Designing an antibody against a HigA family antidote protein

How do you grip a surface that is greasy in one place and charged right beside it? That is the problem posed by our target, a bacterial addiction module antidote protein of the HigA family, where leucine, isoleucine and proline sit alongside acidic and basic side chains.

Here is the target: MRKIRRQPTHPGRIIQEDYLKPLSITIKTMAELVGVSRKTMSKIINGKGSVTPDMALRLSRAFDTTPDLWLNLQKNYDLWSAEKVSKEWKKVKPIPIYLLHSNGEINSEQAV

And here is our starting antibody Fv: VH: QVQLQESGPGLVKPSETLSLTCTVSGFSFIFYSDHWVRQAPGKGLEWLGVIYQDGSTSYNTPFTSRLTISVDTSKNQFSLKLSSVTAADTAVYYCARHDFRYTMHWGQGTLVTVSS VL: EIVLTQSPDFQSVTPKEKVTITCRASQSLLSSRHWYQQKPDQSPKLLIKHISQLVSGIPSRFSGSGSGTDFTLTINSLEAEDAATYYCQQTYGTPPTFGQGTKLEIK

Predicted starting complex, target first:
């Protein structure tokens, strides 16, 4: 059985390890720079809070990145988590299709 | 834009202390860390250490007993002292600043030769 | 210590061709992986930061990609001025380390 995939890295870990740690910037200082509470920043850094679109914009201004960098990290983390925690989405069936029949006429699915 | 310039003696005798200073000028982001990197002739890049704005330091393991990095904020300078040098310490020495938007800004480098 | 191994050590390339330099880390890394160009008697020059972010002023023929333990520098349509030694770097672990270098020459 092939290994499928490990949990994606939360954007908070990227912020901490790749941006704050190399410059010895504290969570408090980062919160002040982006204009949020220390609690909000701490939750994101520790993987307990999400990077919202507003936060992605703030991080993109501070770090000179695209907002998409942060949103894609969060999206990948959230999608992986949803796939592992919930099984109900697997029960959703594709929207059915059916053969259109108009009293002896050729249906549209066979027209090519 | 930030600029860095190394200065110090180009020749050092074995067993003595190599001492270099990096002078920083121009526009700089308010958050940074300051690094020393060296390159022996014909060889690759070797990181020596960093000093953070709070004065704390981290040194590459082979150098922990011989290396001191310090800062003089009043002069916009940071310095390297490497004690008990041998011919193996002959290299081009670079200072560099890591800041919020860039990985590194480098000085032009200064050759230090360890010879009798 | 995180060891970075570059491939190839040396390459002689015809102008206008595509060049790929690979760096392999001894362990998985986050995004703190960078590429430098160094010409003789010059300091290293940052080309790509954080895997794929092109540094301002660097030509768009340079690009980077990577995941897991591997990351690459690509030069699309090589120019004569690109003859240099290229180094990968990681700044995730302590100490930061560099690859051994890849010397690129023009035929």
């Amino acid at each position: 059985m092939r290994k499928i995939r490990r949990q994606p890295t939360h954007p908070g870990r990227i912020i901490q390890e790749d941006y704050l740690k190399p410059l010895s910037i504290t969570i408090k200082t980062m919160a002040e720079l982006v204009g949020v509470s220390r609690k909000t920043m701490s939750k994101i850094i520790n993987g307990k809070g999400s990077v919202t679109p507003d936060m992605a914009l703030r991080l993109s201004r501070a770090f000179d990145t695209t907002p998409d960098l942060w949103l894609n990290l969060q999206k990948n983390y959230d999608l992986w988590s949803a796939e592992k925690v919930s099984k109900e989405w697997k029960k959703v069936k594709p929207i059915p299709i059916y053969l259109l029949h108009s009293n002896g006429e050729i249906n549209s699915e066979q027209a090519v | 834009q930030v600029q860095l310039q190394e200065s110090g003696p180009g020749l050092v005798k074995p067993s003595e202390t190599l001492s270099l200073t990096c002078t920083v000028s121009g526009f700089s982001f308010i958050f940074y860390s300051d690094h020393w990197v060296r390159q022996a002739p014909g060889k690759g890049l070797e990181w020596l250490g960093v000093i953070y704005q709070d004065g704390s330091t981290s040194y590459n393991t082979p150098f922990t007993s011989r290396l001191t990095i310090s800062v003089d904020t009043s002069k916009n300078q940071f310095s390297l002292k490497l004690s008990s040098v041998t011919a193996a310490d002959t290299a081009v020495y670079y200072c560099a600043r890591h800041d919020f938007r860039y990985t590194m800004h480098w000085g032009q480098g200064t050759l230090v030769t360890v010879s009798s | 210590e995180i060891v970075l191994t570059q491939s190839p050590d040396f390459q002689s390339v015809t102008p206008k061709e595509k060049v790929t330099i690979t760096c392999r880390a001894s362990q998985s890394l986050l995004s703190s992986r960078h590429w430098y160009q160094q010409k003789p008697d010059q300091s290293p020059k940052l080309l790509i930061k954080h895997i794929s972010q092109l540094v301002s002023g660097i030509p768009s023929r340079f690009s980077g990609s990577g995941s897991g333990t591997d990351f690459t520098l690509t030069i699309n349509s090589l120019e004569a001025e690109d003859a240099a030694t290229y180094y990968c770097q990681q700044t995730y672990g302590t100490p930061p380390t560099f690859g051994q270098g890849t010397k690129l020459e023009i035929k």

Every structure and outcome we discuss is computed, and none is measured. Binder residues carry H: or L: for the heavy or light chain, and target residues have no prefix. Numbering is sequential along each chain.

At the outset, the heavy chain covers the loop from Pro22 to Ile25 and nearby helical residues, while the light chain meets Arg13, Glu17, Asp18 and Tyr19. Each step mutates the best design so far, which we call the template, and is compared with it.

Step 1. With H:F31V in place, the target is predicted to be engaged about as well as by the template. In CDR-H1, phenylalanine reaches Ile25, Thr29 and Leu33, whereas the shorter valine rests against Leu23 and Ile25. H:Ser33 also loses its hydrogen bond to Pro22. One hydrophobic arrangement seems to stand in for another, and we keep the template.

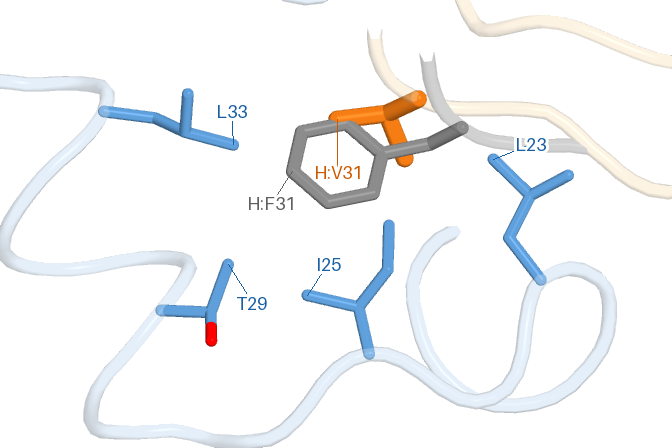
H:F31V near Leu23, Ile25, Thr29 and Leu33, with the old side chain gray, the new one orange and target residues blue. Throughout, dashed lines are the polar contacts of just the one model drawn; the description keeps to bonds found in a majority of the models.

Step 2. The H:S33L/H:H98L mutations severely compromise predicted affinity. In the template, H:Ser33 hydrogen-bonds to the Pro22 backbone, and H:His98 in CDR-H3 lies against Pro22 and Leu23. The variant cannot be placed reliably on the target, so we have no new contacts to tell us which leucine is responsible. We leave the pair behind.

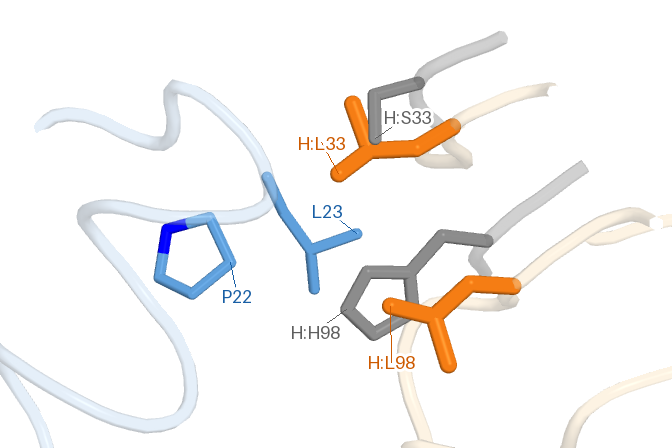
H:S33L/H:H98L beside Pro22 and Leu23.

Step 3. In the model, H:Y52W/L:H50D renders the binder far less sticky toward the target. Beforehand, H:Tyr52 in CDR-H2 covers Leu23 and Ser24, and L:His50 in CDR-L2 meets Tyr19. Afterward, the binder's position is uncertain. The larger ring may crowd the loop, or the new acid may be repelled by Asp18. The template stands.

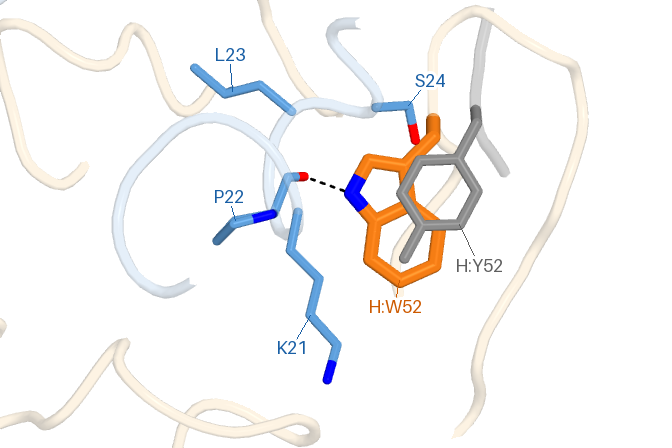
H:Y52W with the target loop from Lys21 to Ser24.

Step 4. Predicted binding strength for the H:H98L/H:Y102M variant is higher than for the template. Within CDR-H3, leucine keeps histidine's contacts with Pro22 and Leu23. Methionine reaches Tyr19, Pro22 and Leu23, where tyrosine has no lasting contact. Fuller nonpolar cover of this loop plausibly explains the gain, though we cannot divide the credit. Both mutations go forward.

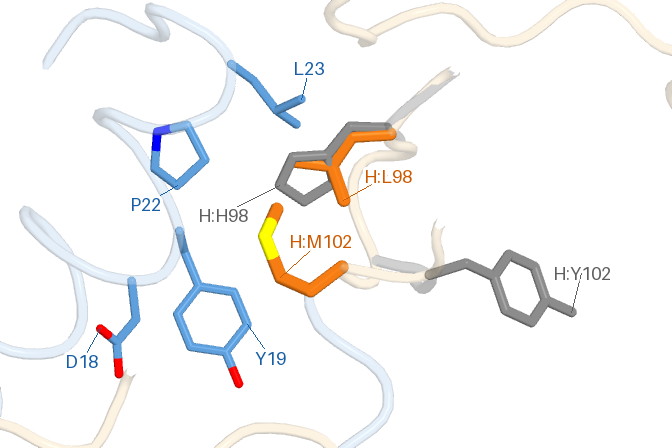
H:H98L/H:Y102M with Asp18, Tyr19, Pro22 and Leu23.

Step 5. Next is H:D99I, and its computed effect is strongly unfavorable for binding. This CDR-H3 aspartate only grazes Leu23, yet the isoleucine variant has no dependable placement. Contacts do not explain so large a loss; perhaps aspartate supports the shape of its own loop. We retain it.

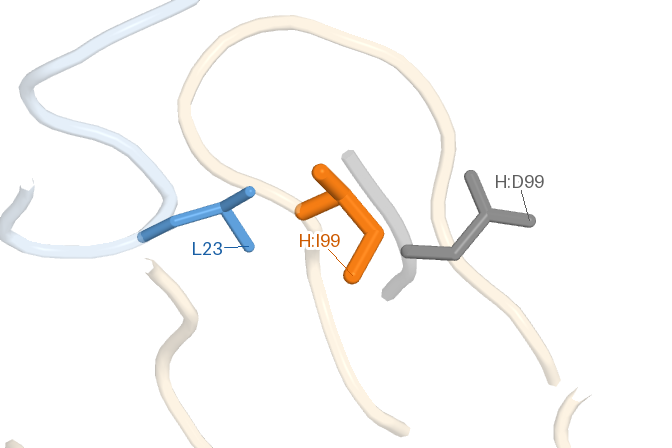
H:D99I near Leu23, with the variant laid onto the template's pose.

Step 6. Taken as a pair, H:D54S/H:L98M appears to disfavor binding heavily in the prediction. In CDR-H2, serine gives up aspartate's faint touch on Ser24. Methionine at H:98 holds Leu23 but loses Pro22. Branched leucine may fit this loop better than a flexible chain, although the serine could also contribute. Neither is kept.

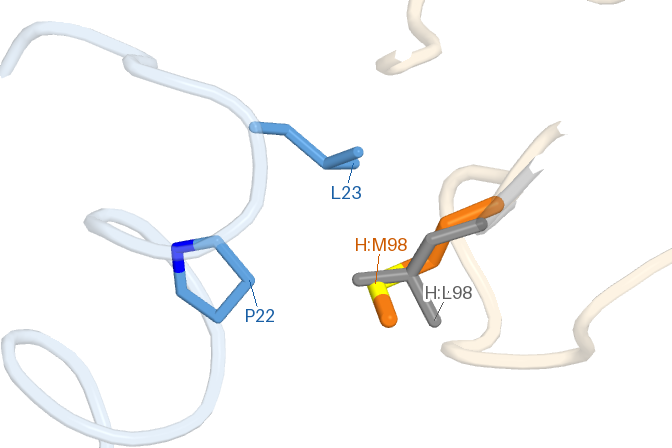
H:L98M beside Pro22 and Leu23.

Step 7. With L:S32H in place, modelled engagement is far worse than with the template. This CDR-L1 serine hydrogen-bonds to Asp18, and with histidine no trustworthy bound arrangement emerges. We can infer that a small hydroxyl suits the carboxylate in a way that a ring cannot easily copy. Serine stays.

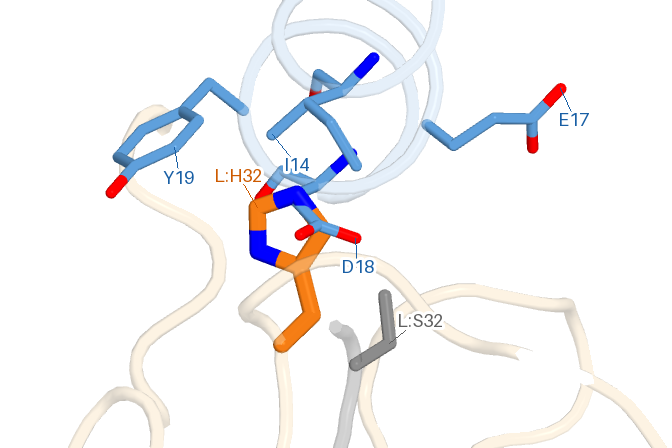
L:S32H laid onto the template's pose, with Ile14, Glu17, Asp18 and Tyr19.

Step 8. The H:F31Y/L:S32K mutations lower the expected affinity. Tyrosine preserves phenylalanine's contacts with Ile25, Thr29 and Leu33. Lysine lies along Glu17 and Asp18, forming a salt bridge with Glu17 and a hydrogen bond to its backbone. But serine's bond to Asp18 disappears, as does the one from L:Tyr92 to Arg13. The new charge pair apparently fails to offset the other changes, so the template holds.

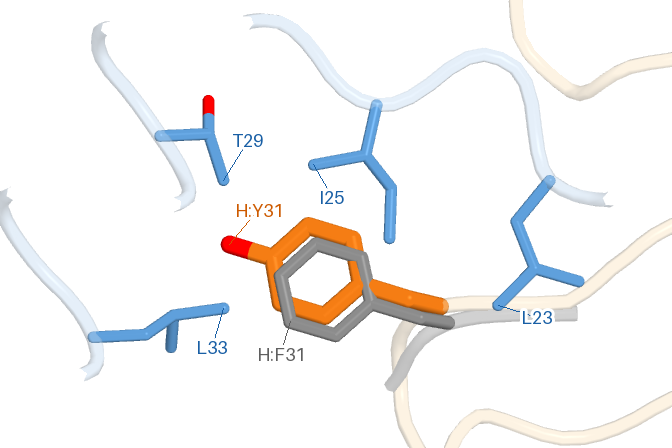
H:F31Y with Leu23, Ile25, Thr29 and Leu33.

Step 9. As modelled, H:Y52H/H:M102W makes the binder less sticky. Histidine stays against Leu23 and Ser24 and adds a hydrogen bond to the Pro22 backbone. Tryptophan keeps Tyr19 and bonds to the Asp18 backbone, but gives up methionine's hold on Pro22 and Leu23. H:Leu98 loses Pro22 too. The lost nonpolar contact may outweigh the added bonds, and we drop the pair.

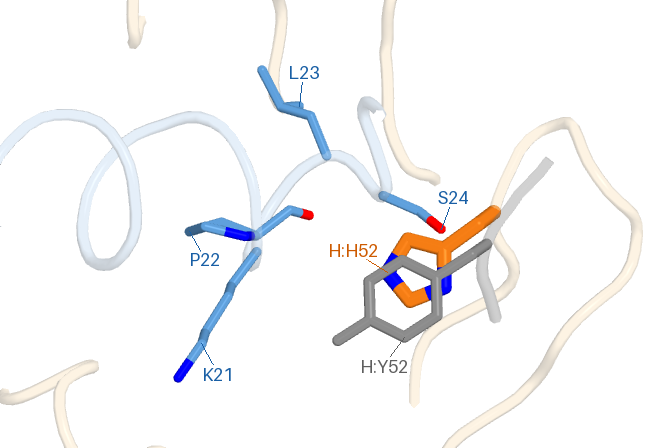
H:Y52H alongside Lys21, Pro22, Leu23 and Ser24.

Step 10. Computed binding strength for L:L30Y/L:S32A is lower than for the template. In CDR-L1, tyrosine retains leucine's contacts with Thr9, Arg13 and Glu17 and adds a hydrogen bond to Arg13, while L:Tyr92 picks up Glu17. Alanine bonds to Asp18 through its backbone but lacks serine's hydroxyl. That loss is a plausible cause, though it is not isolated here. We keep the template.

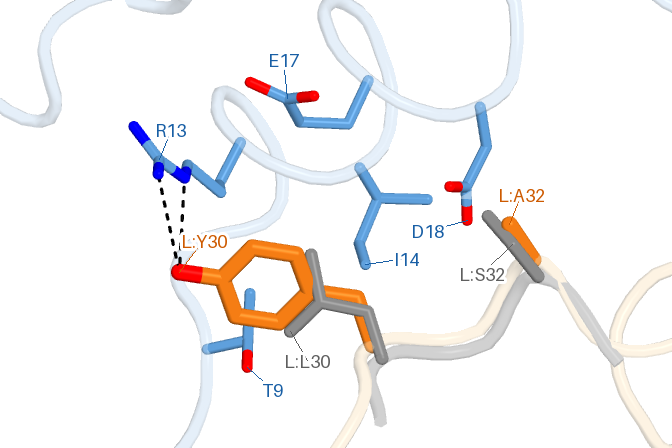
L:L30Y/L:S32A with Thr9, Arg13, Ile14, Glu17 and Asp18.

Step 11. Taken on its own, L:P96W is predicted to favor binding. Proline in CDR-L3 makes no persistent contact, whereas tryptophan reaches Pro22. Aromatic faces pair well with proline rings, which probably helps here. Elsewhere, the L:Ser31 backbone bonds to Asp18 and L:Gln53 to Tyr19, while L:His50 stops leaning on Asp18. The tryptophan joins the template.

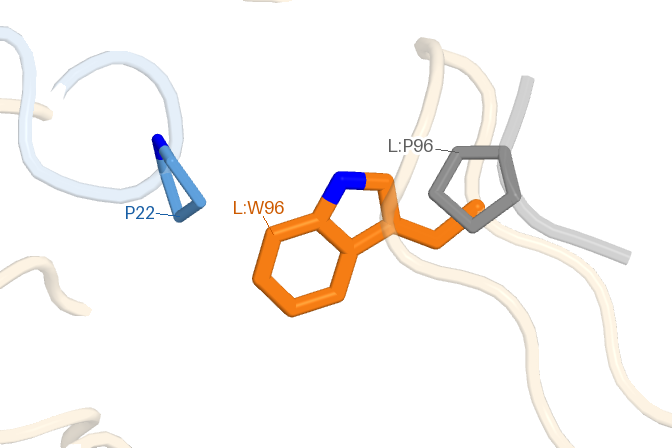
L:P96W and the target's Pro22.

Step 12. With H:I30P/H:F31V in place, we see better predicted engagement than with the template. Proline just brushes Leu33, where isoleucine has no stable contact, and valine trades Thr29 for Leu23 while keeping Ile25 and Leu33. Other contacts shift: the backbones of L:Ser32 and L:Tyr92 gain bonds to Asp18 and Lys21, respectively, while bonds to Tyr19 and Arg13 are lost. Valine alone is neutral in step 1, so proline may help by stiffening CDR-H1, but the template has changed since then. We carry both forward.

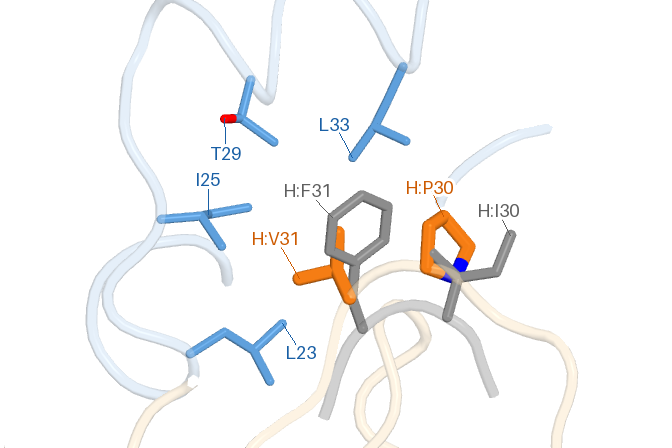
H:I30P/H:F31V with Leu23, Ile25, Thr29 and Leu33.

Step 13. The H:M102F mutation leaves predicted affinity about where it is. Of methionine's partners, Tyr19, Pro22 and Leu23, phenylalanine keeps only Pro22, and H:Val31 loses Leu33. L:Tyr92 regains its bond to Arg13, which may compensate. Methionine remains in the template.

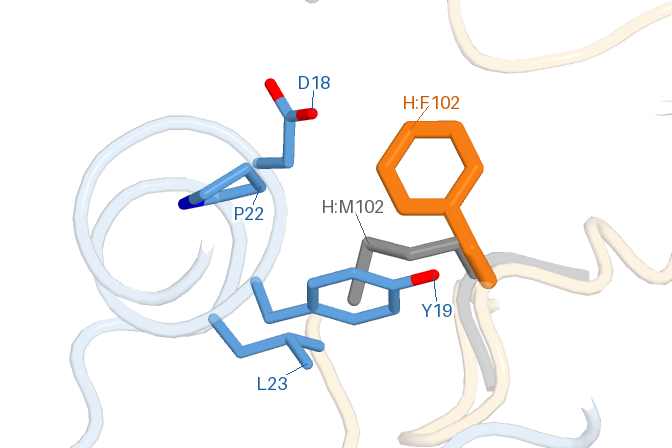
H:M102F near Asp18, Tyr19, Pro22 and Leu23.

Step 14. By the calculation, H:S33L/L:L30D leaves the binder less sticky. Leucine at H:33 still touches Leu23 but cannot make serine's bond to Pro22. Aspartate at L:30 loses Arg13 and forms a salt bridge with Lys21, yet puts negative charge close to Glu17 and Asp18. The light chain gains contacts elsewhere, while heavy-chain cover of Pro22 and Leu23 thins. Both repulsion and the disturbed loop could matter, and we adopt neither mutation.

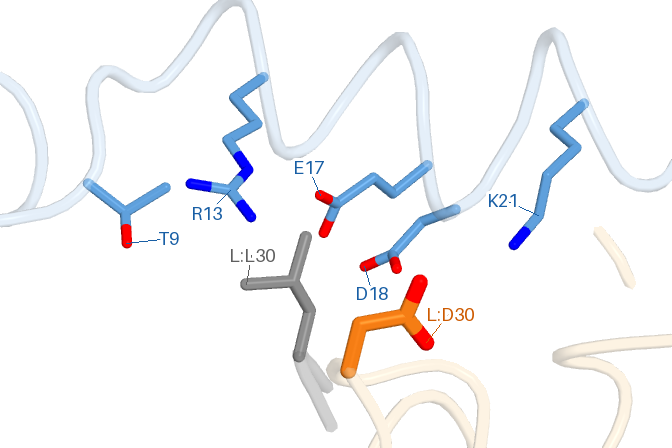
L:L30D among Thr9, Arg13, Glu17, Asp18 and Lys21.

Step 15. For H:T103D, the computed effect is neutral for binding. Neither side chain makes sustained contact from this CDR-H3 position, which may explain the tolerance. Bonds appear from L:Gln53 to the Asp64 backbone and from L:Tyr92 to Arg13, without evident benefit. The template is unchanged.

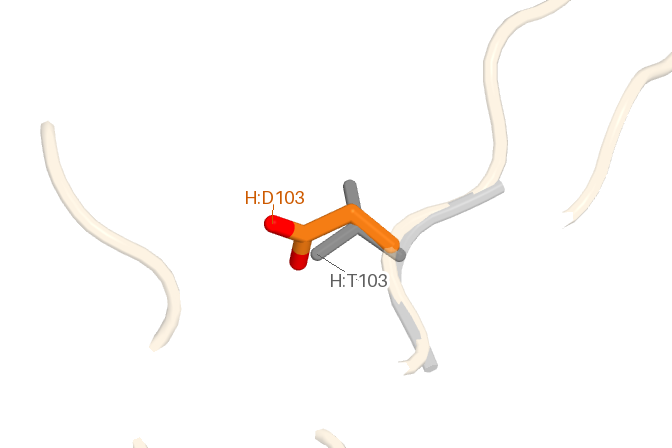
H:T103D, with no target residue near enough to draw.

Step 16. By itself, H:F100A appears binding-neutral in the model. This CDR-H3 phenylalanine contacts Ile25, Met30, Leu33, Ala62 and Phe63, whereas alanine merely skims Leu23, Ala62 and Phe63. Light-chain bonds to Tyr19 and Arg13 return, but the contacts do not fully explain why losing the ring costs so little. A well-connected residue can be dispensable. With no gain, we keep phenylalanine.

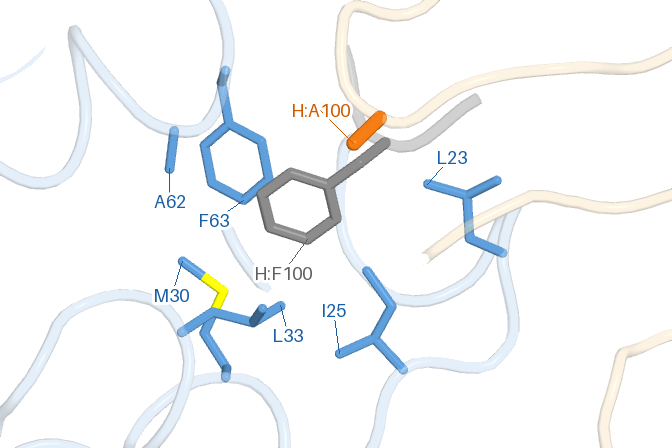
H:F100A with Leu23, Ile25, Met30, Leu33, Ala62 and Phe63.

Step 17. With L:S31Y in place, the target is expected to be engaged better than by the template. Serine in CDR-L1 offers a hydrogen bond to Asp18. Tyrosine bonds to that residue through its backbone and lays its ring against Ile14, Asp18 and Leu69, probably burying more nonpolar surface. L:Gln53 bonds to the Asp64 backbone and L:Tyr92 engages Arg13 and Glu17, although H:Val31 loses Leu33. We carry this mutation forward.

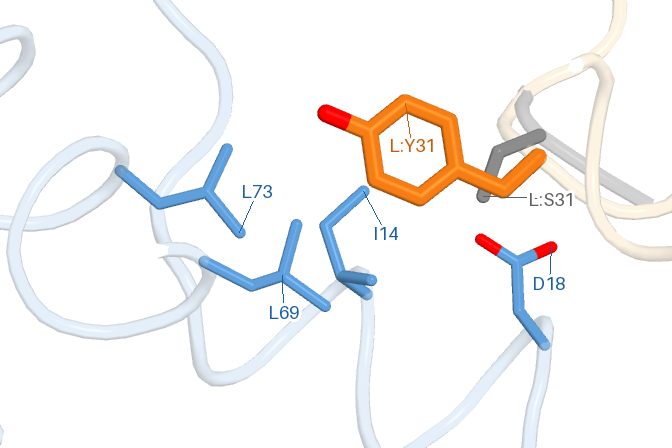
L:S31Y with Ile14, Asp18, Leu69 and Leu73.

The best design of the series therefore carries H:I30P/H:F31V/H:H98L/H:Y102M and L:S31Y/L:P96W. It ranks far above the start in predicted binding, and its interface is modelled with confidence.

Here is its sequence: VH: QVQLQESGPGLVKPSETLSLTCTVSGFSFPVYSDHWVRQAPGKGLEWLGVIYQDGSTSYNTPFTSRLTISVDTSKNQFSLKLSSVTAADTAVYYCARLDFRMTMHWGQGTLVTVSS VL: EIVLTQSPDFQSVTPKEKVTITCRASQSLLYSRHWYQQKPDQSPKLLIKHISQLVSGIPSRFSGSGSGTDFTLTINSLEAEDAATYYCQQTYGTPWTFGQGTKLEIK

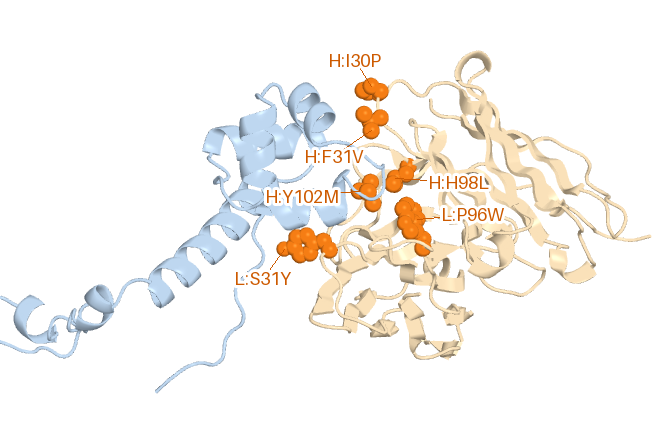
The whole final complex, with the target pale blue, the binder pale orange and side chains that differ from the start as orange spheres.

So what does this target want? Around Pro22 and Leu23, the predictions favor close nonpolar cover: leucine at H:98, methionine or phenylalanine at H:102, and tryptophan at L:96, with H:Ser33 bonding to the backbone and H:Tyr52 alongside. Near Ile25, they favor proline and valine together at H:30 and H:31. On the charged helix, they favor a small hydroxyl at L:32 for Asp18 and a tyrosine at L:31 reaching Ile14 and Leu69. There is latitude at H:100 and H:103.

The predictions argue against histidine at L:32 and against isoleucine in place of H:Asp99, despite that residue's scant contact. More tentatively, since these mutations come in pairs, they discourage leucine at H:33, methionine at H:98, tryptophan at H:52 or H:102, and acids at L:30 or L:50. Overall, they favor adding nonpolar contact while preserving the hold on Pro22 and Asp18, over trading that hold for a new hydrogen bond or salt bridge.